Biochemist: What surface does this antibody Fv cover on the bacterial gliding motility protein GldC?

The target is: MSKEAEIKFLIKLDDKGVPGDIYWSASESGMDGYVPCDSLMISVWDRSEKNTMSVDLWTNRMQVGEMNAHFYFSLMKMADTYLRATGNQELSDMIRNFAGEFAKRFEEFASKNG

The starting design is: VH: QVQLQQSDAELVKPGASVKISCKASGYTFSVDPMHWAKQKPEQGLEWIGYILPVFEITKYNEKFKGKATLTADKSSSTAYMQLNSLTSEDSAVYFCKRDPYDHWGQGTTLTVSS VL: DIQMTQSPASLSVSVGETVTITCRASENINKYLAWYQQKQGKSPQLLVYAANHLADGVPSRFSGSGSGTQYSLKINSLQSEDFGSYYCQHDFNFPWTFGGGTRLEIK

Backbone model:
Amino acid sequence: MSKEAEIKFLIKLDDKGVPGDIYWSASESGMDGYVPCDSLMISVWDRSEKNTMSVDLWTNRMQVGEMNAHFYFSLMKMADTYLRATGNQELSDMIRNFAGEFAKRFEEFASKNG
Amino acid sequence: QVQLQQSDAELVKPGASVKISCKASGYTFSVDPMHWAKQKPEQGLEWIGYILPVFEITKYNEKFKGKATLTADKSSSTAYMQLNSLTSEDSAVYFCKRDPYDHWGQGTTLTVSS
Amino acid sequence: DIQMTQSPASLSVSVGETVTITCRASENINKYLAWYQQKQGKSPQLLVYAANHLADGVPSRFSGSGSGTQYSLKINSLQSEDFGSYYCQHDFNFPWTFGGGTRLEIK
Repeated sequence: MSKEAEIKFLIKLDDKGVPGDIYWSASESGMDGYVPCDSLMISVWDRSEKNTMSVDLWTNRMQVGEMNAHFYFSLMKMADTYLRATGNQELSDMIRNFAGEFAKRFEEFASKNG
Repeated sequence: QVQLQQSDAELVKPGASVKISCKASGYTFSVDPMHWAKQKPEQGLEWIGYILPVFEITKYNEKFKGKATLTADKSSSTAYMQLNSLTSEDSAVYFCKRDPYDHWGQGTTLTVSS
Repeated sequence: DIQMTQSPASLSVSVGETVTITCRASENINKYLAWYQQKQGKSPQLLVYAANHLADGVPSRFSGSGSGTQYSLKINSLQSEDFGSYYCQHDFNFPWTFGGGTRLEIK
């Protein structure tokens, strides 16, 4: 029979229904139980609608600098995934180059304000 | 043309500290991780850690926590690795490497001898 | 930590022969595997990334394959410039780890 793997998220809501804590686990990751995180961005390709559906959540503990790093790492991972899925180095490098430019612009803003 | 120029070979006594440099040119130093690796002839290659200068993020192999400290000077485009409390087991060639591209420093030989 | 077991430790072969080097990971690394060549006294040079993608400028006689925990580097029609050491490395998670290496010597 086929093997199965699970990815689970536990979102703890406050009394107003707003996410306060996020935990995740993955059965094939080597993780022991749930691990806390402060941001998630999930994108799924819906087979029937031929469209991407997304769930994005983050806690109020995320600082702007952390969100900037989170987006940088996410862009770099998307470039890597694209290369592995398609073999297209040129288009993967376009994404990597954008991630670098994105990060450089934040560095430039910090330099001007410092 | 990308170049990573490492500092010269070092001969040091046990118990001392050493700081190895890796000067980068030909790319935007701050936005790419700089990795460090150790190579002993009988043990092969070991990953030490990386530094990502734009966000001042470091990640270490647990084996090298307390032994190695990674820093970077963005104004001089130079990454540094300090090795503390040197013993003969620290005698090796040390490389810096740009992630994700295949750009390596030439290596710095460290000899720890009494 | 994921352990990489590389074999053989050394090979002595003639120019023109075909060589296969294998690398076994202690856990599934999902094709997050690279192969490096290293000449004596030099830094490593990338041959293959993502298990089966040839790095720029690497001759087509090199190829990588594998999935899960088992991976191979194949060198068809070995040339004299191919002698040296070869290492596999996973980049699935941290720490990155390397195989023990394969010394390829020309008879």

Structural biologist: It covers a mostly helical face. The target's Y72, F73, M76 and A103 form a hydrophobic patch under the heavy chain, bordered by K104 and E107, while its K77, L83, R84 and Q89 meet the light chain. Numbering runs sequentially along each chain. Every structure and binding verdict here is a prediction from a modelled interface, not a measurement.

Biochemist: How does heavy-chain V31D/L52W fare?

Structural biologist: It is predicted to be strongly deleterious. In the starting design, our baseline, heavy-chain V31 rests against target G100, A103 and K104, and heavy-chain L52 against target Y72 and F73. The candidate cannot be placed reliably. Burying a charge or crowding the aromatic rings could each be responsible.

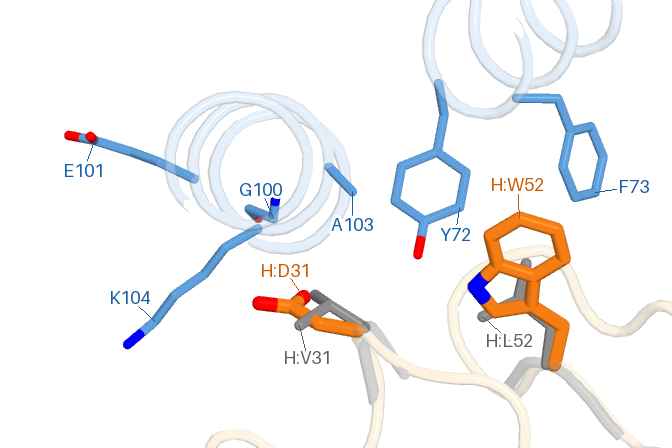
Heavy-chain V31D/L52W overlaid on the baseline pose near target Y72, F73 and A103, with old side chains gray, new ones orange and target residues blue. Dashes in these pictures mark polar contacts in a single prediction; the discussion ignores those that don't recur across predictions.

Biochemist: What about heavy-chain Y101T?

Structural biologist: This change is predicted to be deleterious. The tyrosine only grazes target D93, R96 and N97, yet threonine leaves the pose uncertain. A large ring may be needed to reach that helix.

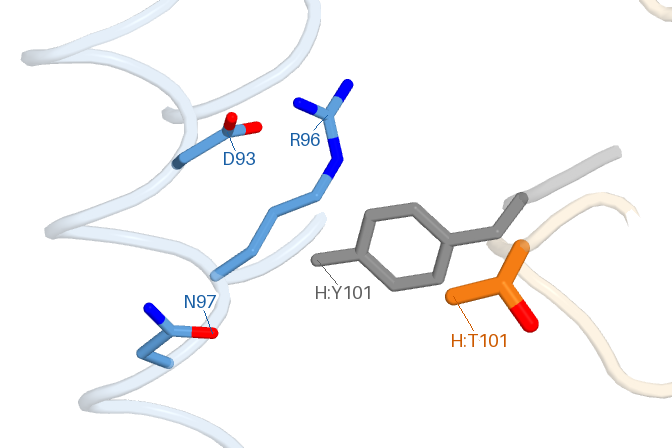
Heavy-chain Y101T near target D93, R96 and N97.

Biochemist: And heavy-chain V31F?

Structural biologist: The prediction is strongly deleterious, with no dependable pose. Phenylalanine is still hydrophobic, so I infer that valine's niche beside target G100 and A103 has little spare room.

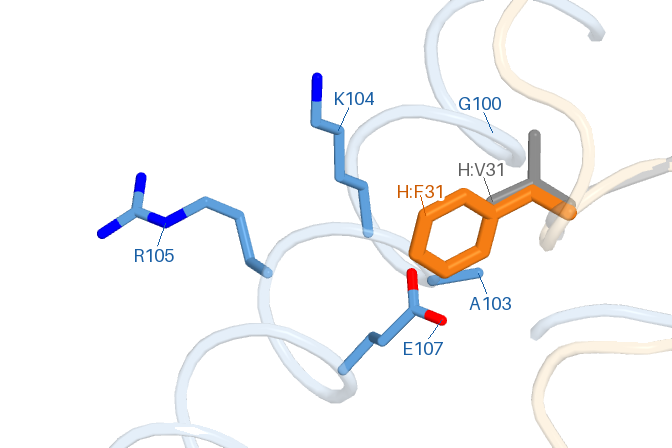
Heavy-chain V31F overlaid on the baseline pose near target G100, A103 and K104.

Biochemist: What comes of heavy-chain D32Y with light-chain H53F?

Structural biologist: The pair is predicted to be beneficial and becomes the baseline. Where the aspartate merely brushes target Y72, tyrosine lies against target M76. The phenylalanine firms up a marginal contact with target G87, and heavy-chain Y101 now engages target D93 and R96. Both new rings plausibly improve packing, but their contributions cannot be separated.

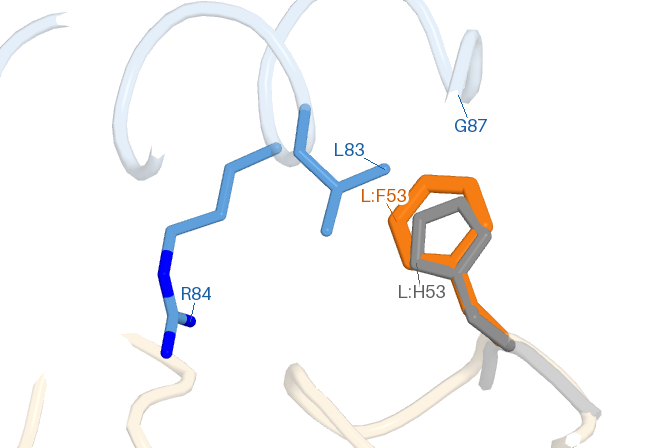
Light-chain H53F near target L83, R84 and G87.

Biochemist: How about heavy-chain Y101W?

Structural biologist: It is predicted to be beneficial, and it carries forward. Tryptophan keeps the hydrogen bond to target D93 and the packing against target R96, while heavy-chain Y32 gains contact with target G100. Taken with the threonine result, this suggests a preference for a large aromatic hydrogen-bond donor.

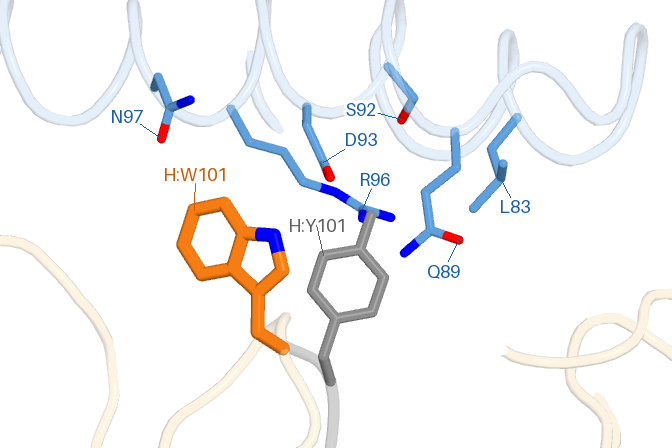
Heavy-chain Y101W near target Q89, D93 and R96.

Biochemist: What about heavy-chain F55I with light-chain Y49I?

Structural biologist: Together they are predicted to be strongly deleterious. Heavy-chain I55 keeps target A69 and F106 but loses N68 and Y72, while light-chain I49 still meets target L83. The hydrogen bond from heavy-chain S30 to target E107 also disappears. Isoleucine may cover too little of the patch, though either change could contribute.

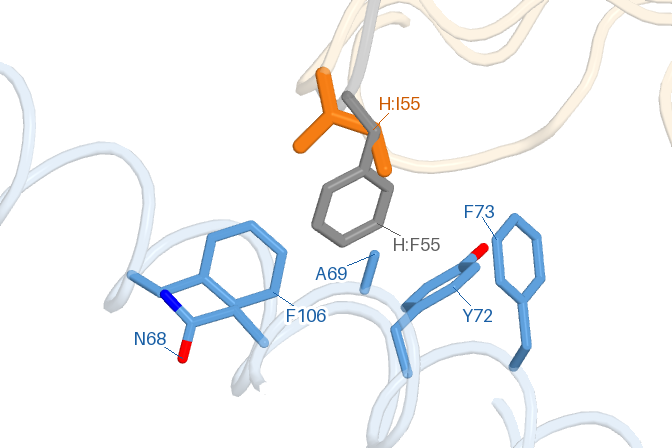
Heavy-chain F55I near target N68, A69, Y72 and F106.

Biochemist: What does heavy-chain T28D do?

Structural biologist: Its predicted effect is neutral, so the baseline stands. A glancing contact with target K104 becomes a salt bridge, but heavy-chain Y32 loses its packing against target M76. The two may offset each other.

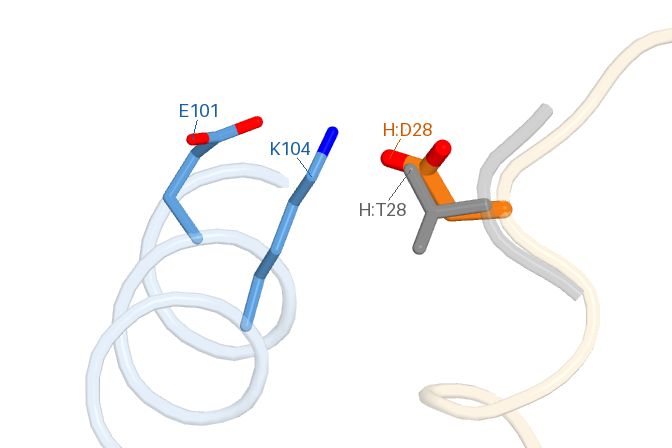
Heavy-chain T28D near target E101 and K104.

Biochemist: And heavy-chain E56D?

Structural biologist: That is also predicted to be neutral and is left behind. Neither acid makes a lasting contact with the target.

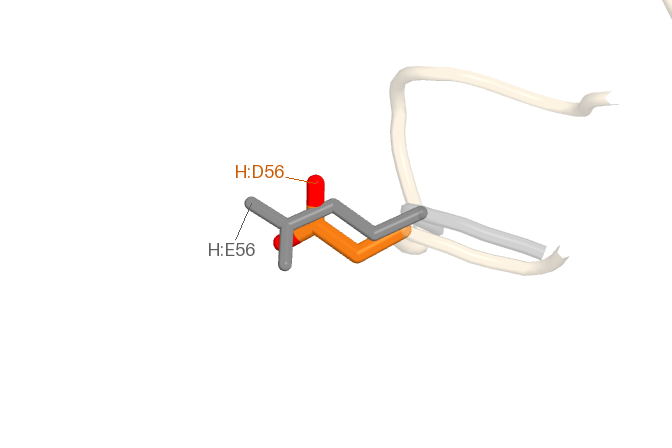
Heavy-chain E56D, with no target residue close enough to draw.

Biochemist: How does light-chain N30D compare?

Structural biologist: It comes out neutral in the prediction and is not kept. Both residues hydrogen-bond to target R84 through their backbone, which probably makes the side chain secondary.

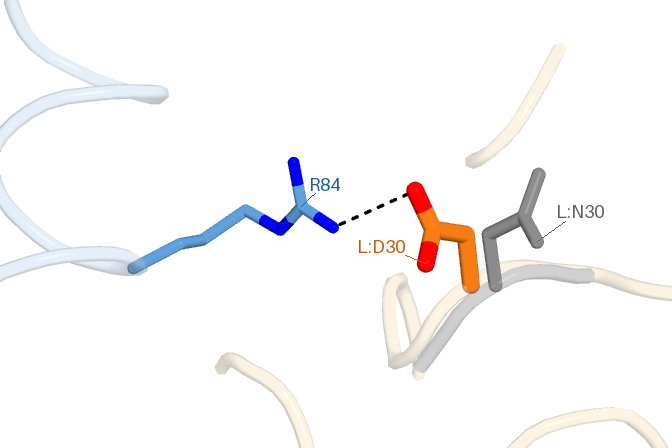
Light-chain N30D near target R84.

Biochemist: What about heavy-chain L52V/W101Y with light-chain Y32E?

Structural biologist: This candidate is predicted to be strongly deleterious. The shorter valine loses target Y72, and the tyrosine loses target R96, undoing an earlier gain. Light-chain E32 forms salt bridges with target K77 and R84, both already contacted by the original tyrosine, but sits near the like charge of target D80. Lost packing and repulsion may outweigh the new bridges.

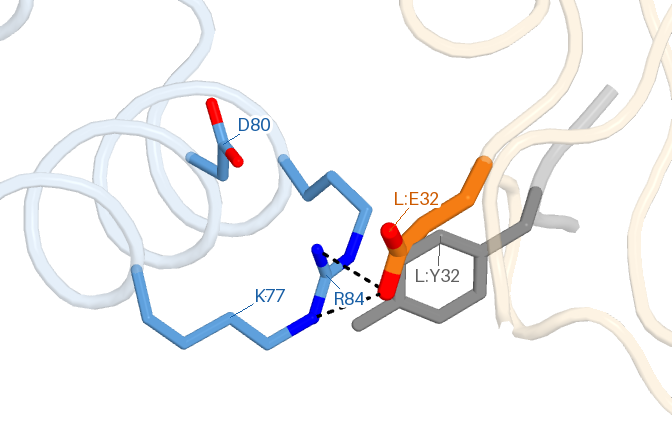
Light-chain Y32E near target K77, D80 and R84.

Biochemist: And heavy-chain F55Y with light-chain K31R?

Structural biologist: A strongly deleterious effect is predicted, though the local contacts don't explain it. Tyrosine adds target A103 to phenylalanine's partners, and arginine keeps the backbone hydrogen bond to target R84. Elsewhere, heavy-chain Y32, P100 and W101 lose their packing with target G100, M76 and R96 respectively, suggesting a shifted fit.

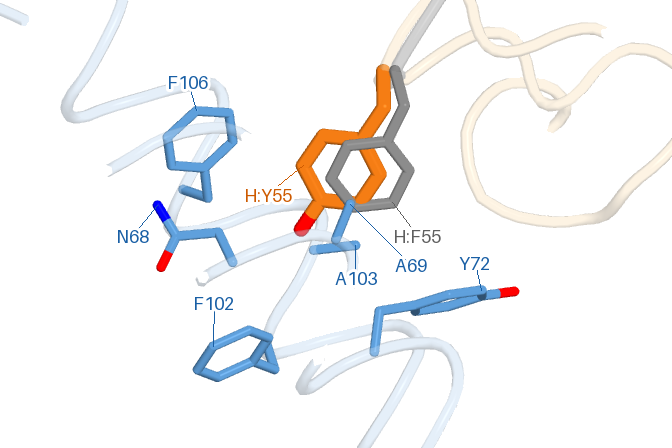
Heavy-chain F55Y near target Y72, A103 and F106.

Biochemist: What happens with heavy-chain V54R?

Structural biologist: It is predicted to be strongly deleterious. Valine nestles among target A103, F106 and E107, whereas arginine yields no trustworthy pose. A long, charged side chain probably cannot fit there, even with a glutamate nearby.

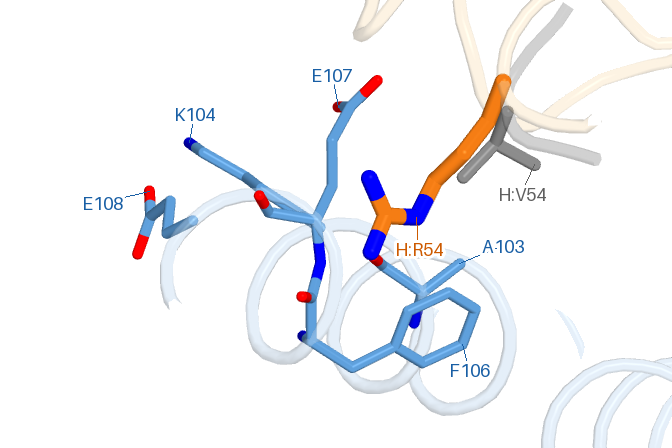
Heavy-chain V54R overlaid on the baseline pose near target A103, F106 and E107.

Biochemist: What about heavy-chain F55Y alone?

Structural biologist: Alone it is predicted to be deleterious, though less severely than in the pair. The ring keeps its partners, but the same packing with target G100, M76 and R96 is lost. Accommodating the hydroxyl may nudge the other heavy-chain loops out of place.

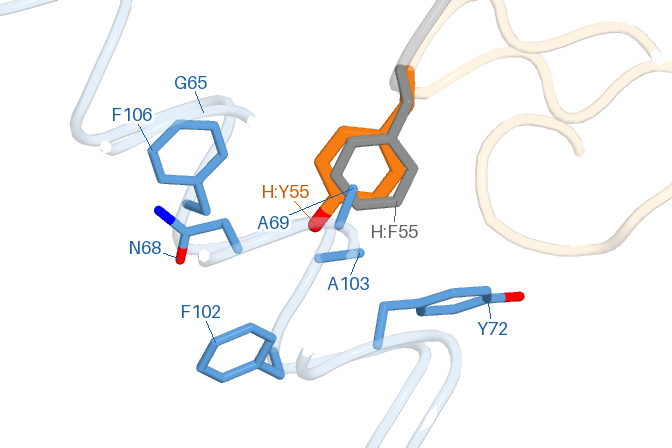
Heavy-chain F55Y near target G65, N68, Y72 and F106.

Biochemist: How does heavy-chain S30D/F55V with light-chain Y32F fare?

Structural biologist: The combination is predicted to be strongly deleterious. Without a reliable pose, I can only reason from the baseline. Aspartate puts an acid where serine hydrogen-bonds to target E107, valine removes a well-packed ring, and phenylalanine lacks the hydroxyl for bonding to target K77. Any of these could matter.

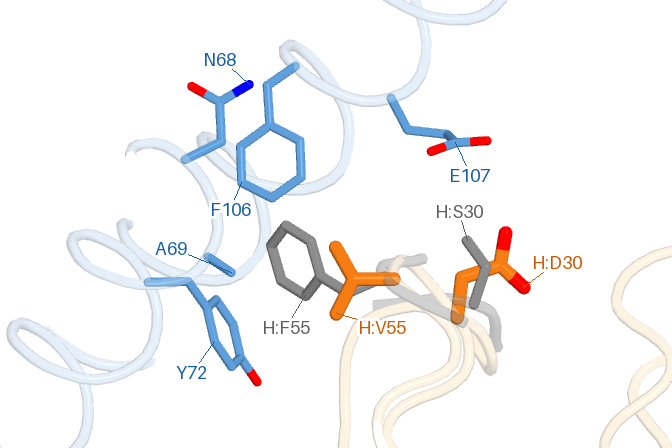
Heavy-chain S30D/F55V near target Y72, F106 and E107.

Biochemist: And heavy-chain Y32S/F55Y with light-chain D56L?

Structural biologist: Again the prediction is strongly deleterious, and the pose is unresolved. Heavy-chain F55Y is already unfavorable alone, and serine probably cannot replace a tyrosine that spans target M76, G100 and the R96 backbone. Light-chain D56 only skims target Q89, so its role is unclear.

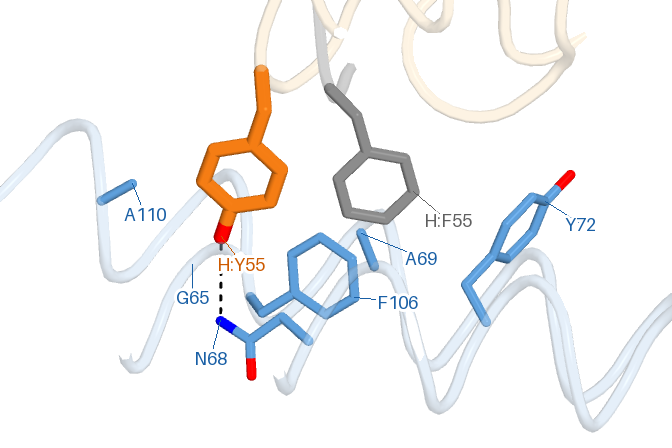
Heavy-chain F55Y near target N68, A69, Y72 and F106.

Biochemist: What does light-chain K31E do?

Structural biologist: It is predicted to be neutral, leaving the baseline unchanged. The hydrogen bond to target R84 survives the charge reversal, as expected for a backbone contact.

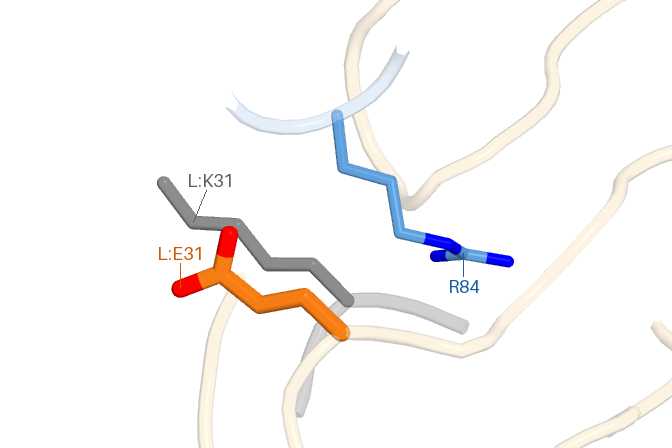
Light-chain K31E near target R84.

Biochemist: How about heavy-chain T28Y/D99F with light-chain A55E?

Structural biologist: This set is predicted to be beneficial and becomes the baseline. Unlike threonine, heavy-chain Y28 lies along target K104 and hydrogen-bonds to target E107. Light-chain E55 hydrogen-bonds to target Q89, where alanine has no steady partner. Light-chain F53 also gains target T86, and light-chain D91 recovers its starting salt bridge with target R84. Heavy-chain position 99 makes no stable target contact before or after, and no single change can take the credit.

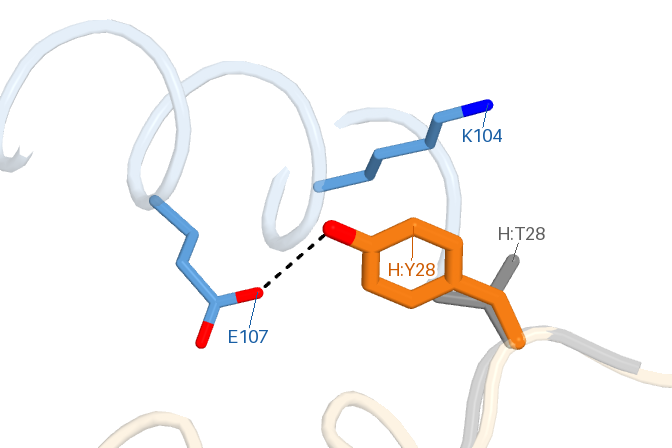
Heavy-chain T28Y near target K104 and E107.

Biochemist: And heavy-chain Y28R/Y32V?

Structural biologist: That is predicted to be strongly deleterious, with no convincing pose. It removes the rings covering target K104, M76 and G100. Arginine may be repelled by that lysine, and valine cannot reproduce tyrosine's hydrogen bond to the backbone of target R96.

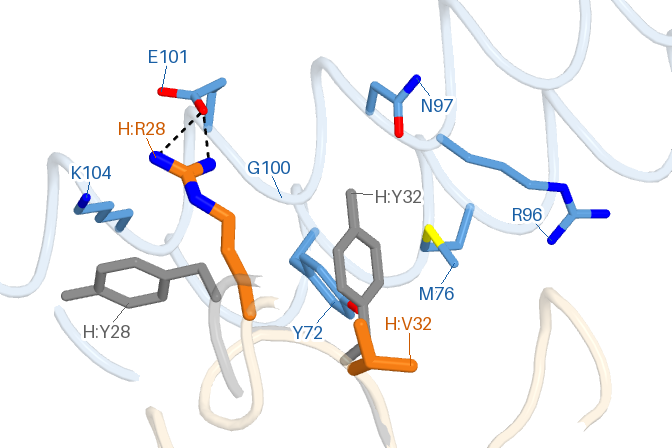
Heavy-chain Y28R/Y32V near target M76, R96, G100 and K104.

Biochemist: Which design is best overall?

Structural biologist: The one carrying heavy-chain T28Y/D32Y/D99F/Y101W and light-chain H53F/A55E. It is predicted to bind far better than the start, and its interface is modelled with confidence.

Its sequence is: VH: QVQLQQSDAELVKPGASVKISCKASGYYFSVYPMHWAKQKPEQGLEWIGYILPVFEITKYNEKFKGKATLTADKSSSTAYMQLNSLTSEDSAVYFCKRFPWDHWGQGTTLTVSS VL: DIQMTQSPASLSVSVGETVTITCRASENINKYLAWYQQKQGKSPQLLVYAANFLEDGVPSRFSGSGSGTQYSLKINSLQSEDFGSYYCQHDFNFPWTFGGGTRLEIK

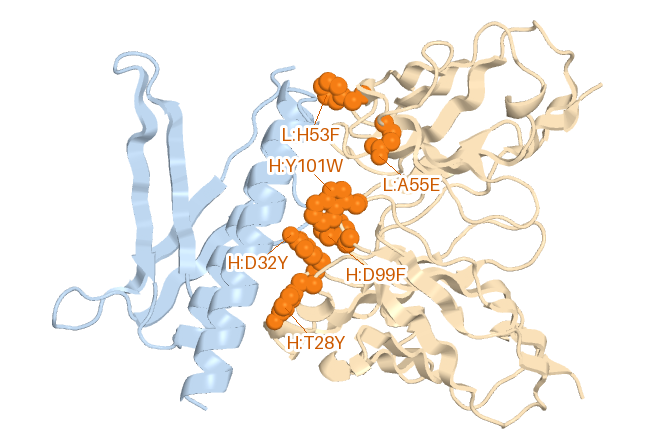
The final complex, with the target pale blue, the binder pale orange and side chains that differ from the start as orange spheres.

Biochemist: So what does this target want from a binder?

Structural biologist: The predictions favor a close-fitting hydrophobic center, with heavy-chain V31, L52, V54 and F55 over target Y72, F73, A103 and F106. Around it, they favor aromatics that both pack and hydrogen-bond: heavy-chain Y28, Y32 and W101, although only the tryptophan's benefit is isolated.

Across the rest of the face, the favored design sets light-chain Y32 and D91 against target R84, light-chain Y49 and E55 against target Q89, and light-chain F53 over target G87. Heavy-chain position 56 and light-chain positions 30 and 31 accept the acidic changes without gain.

The predictions argue against bulk at heavy-chain 31, a long charged residue at heavy-chain 54, even an added hydroxyl on heavy-chain F55, and trading the contacting rings for small side chains. A new salt bridge appears to offer little when packing is lost along with it.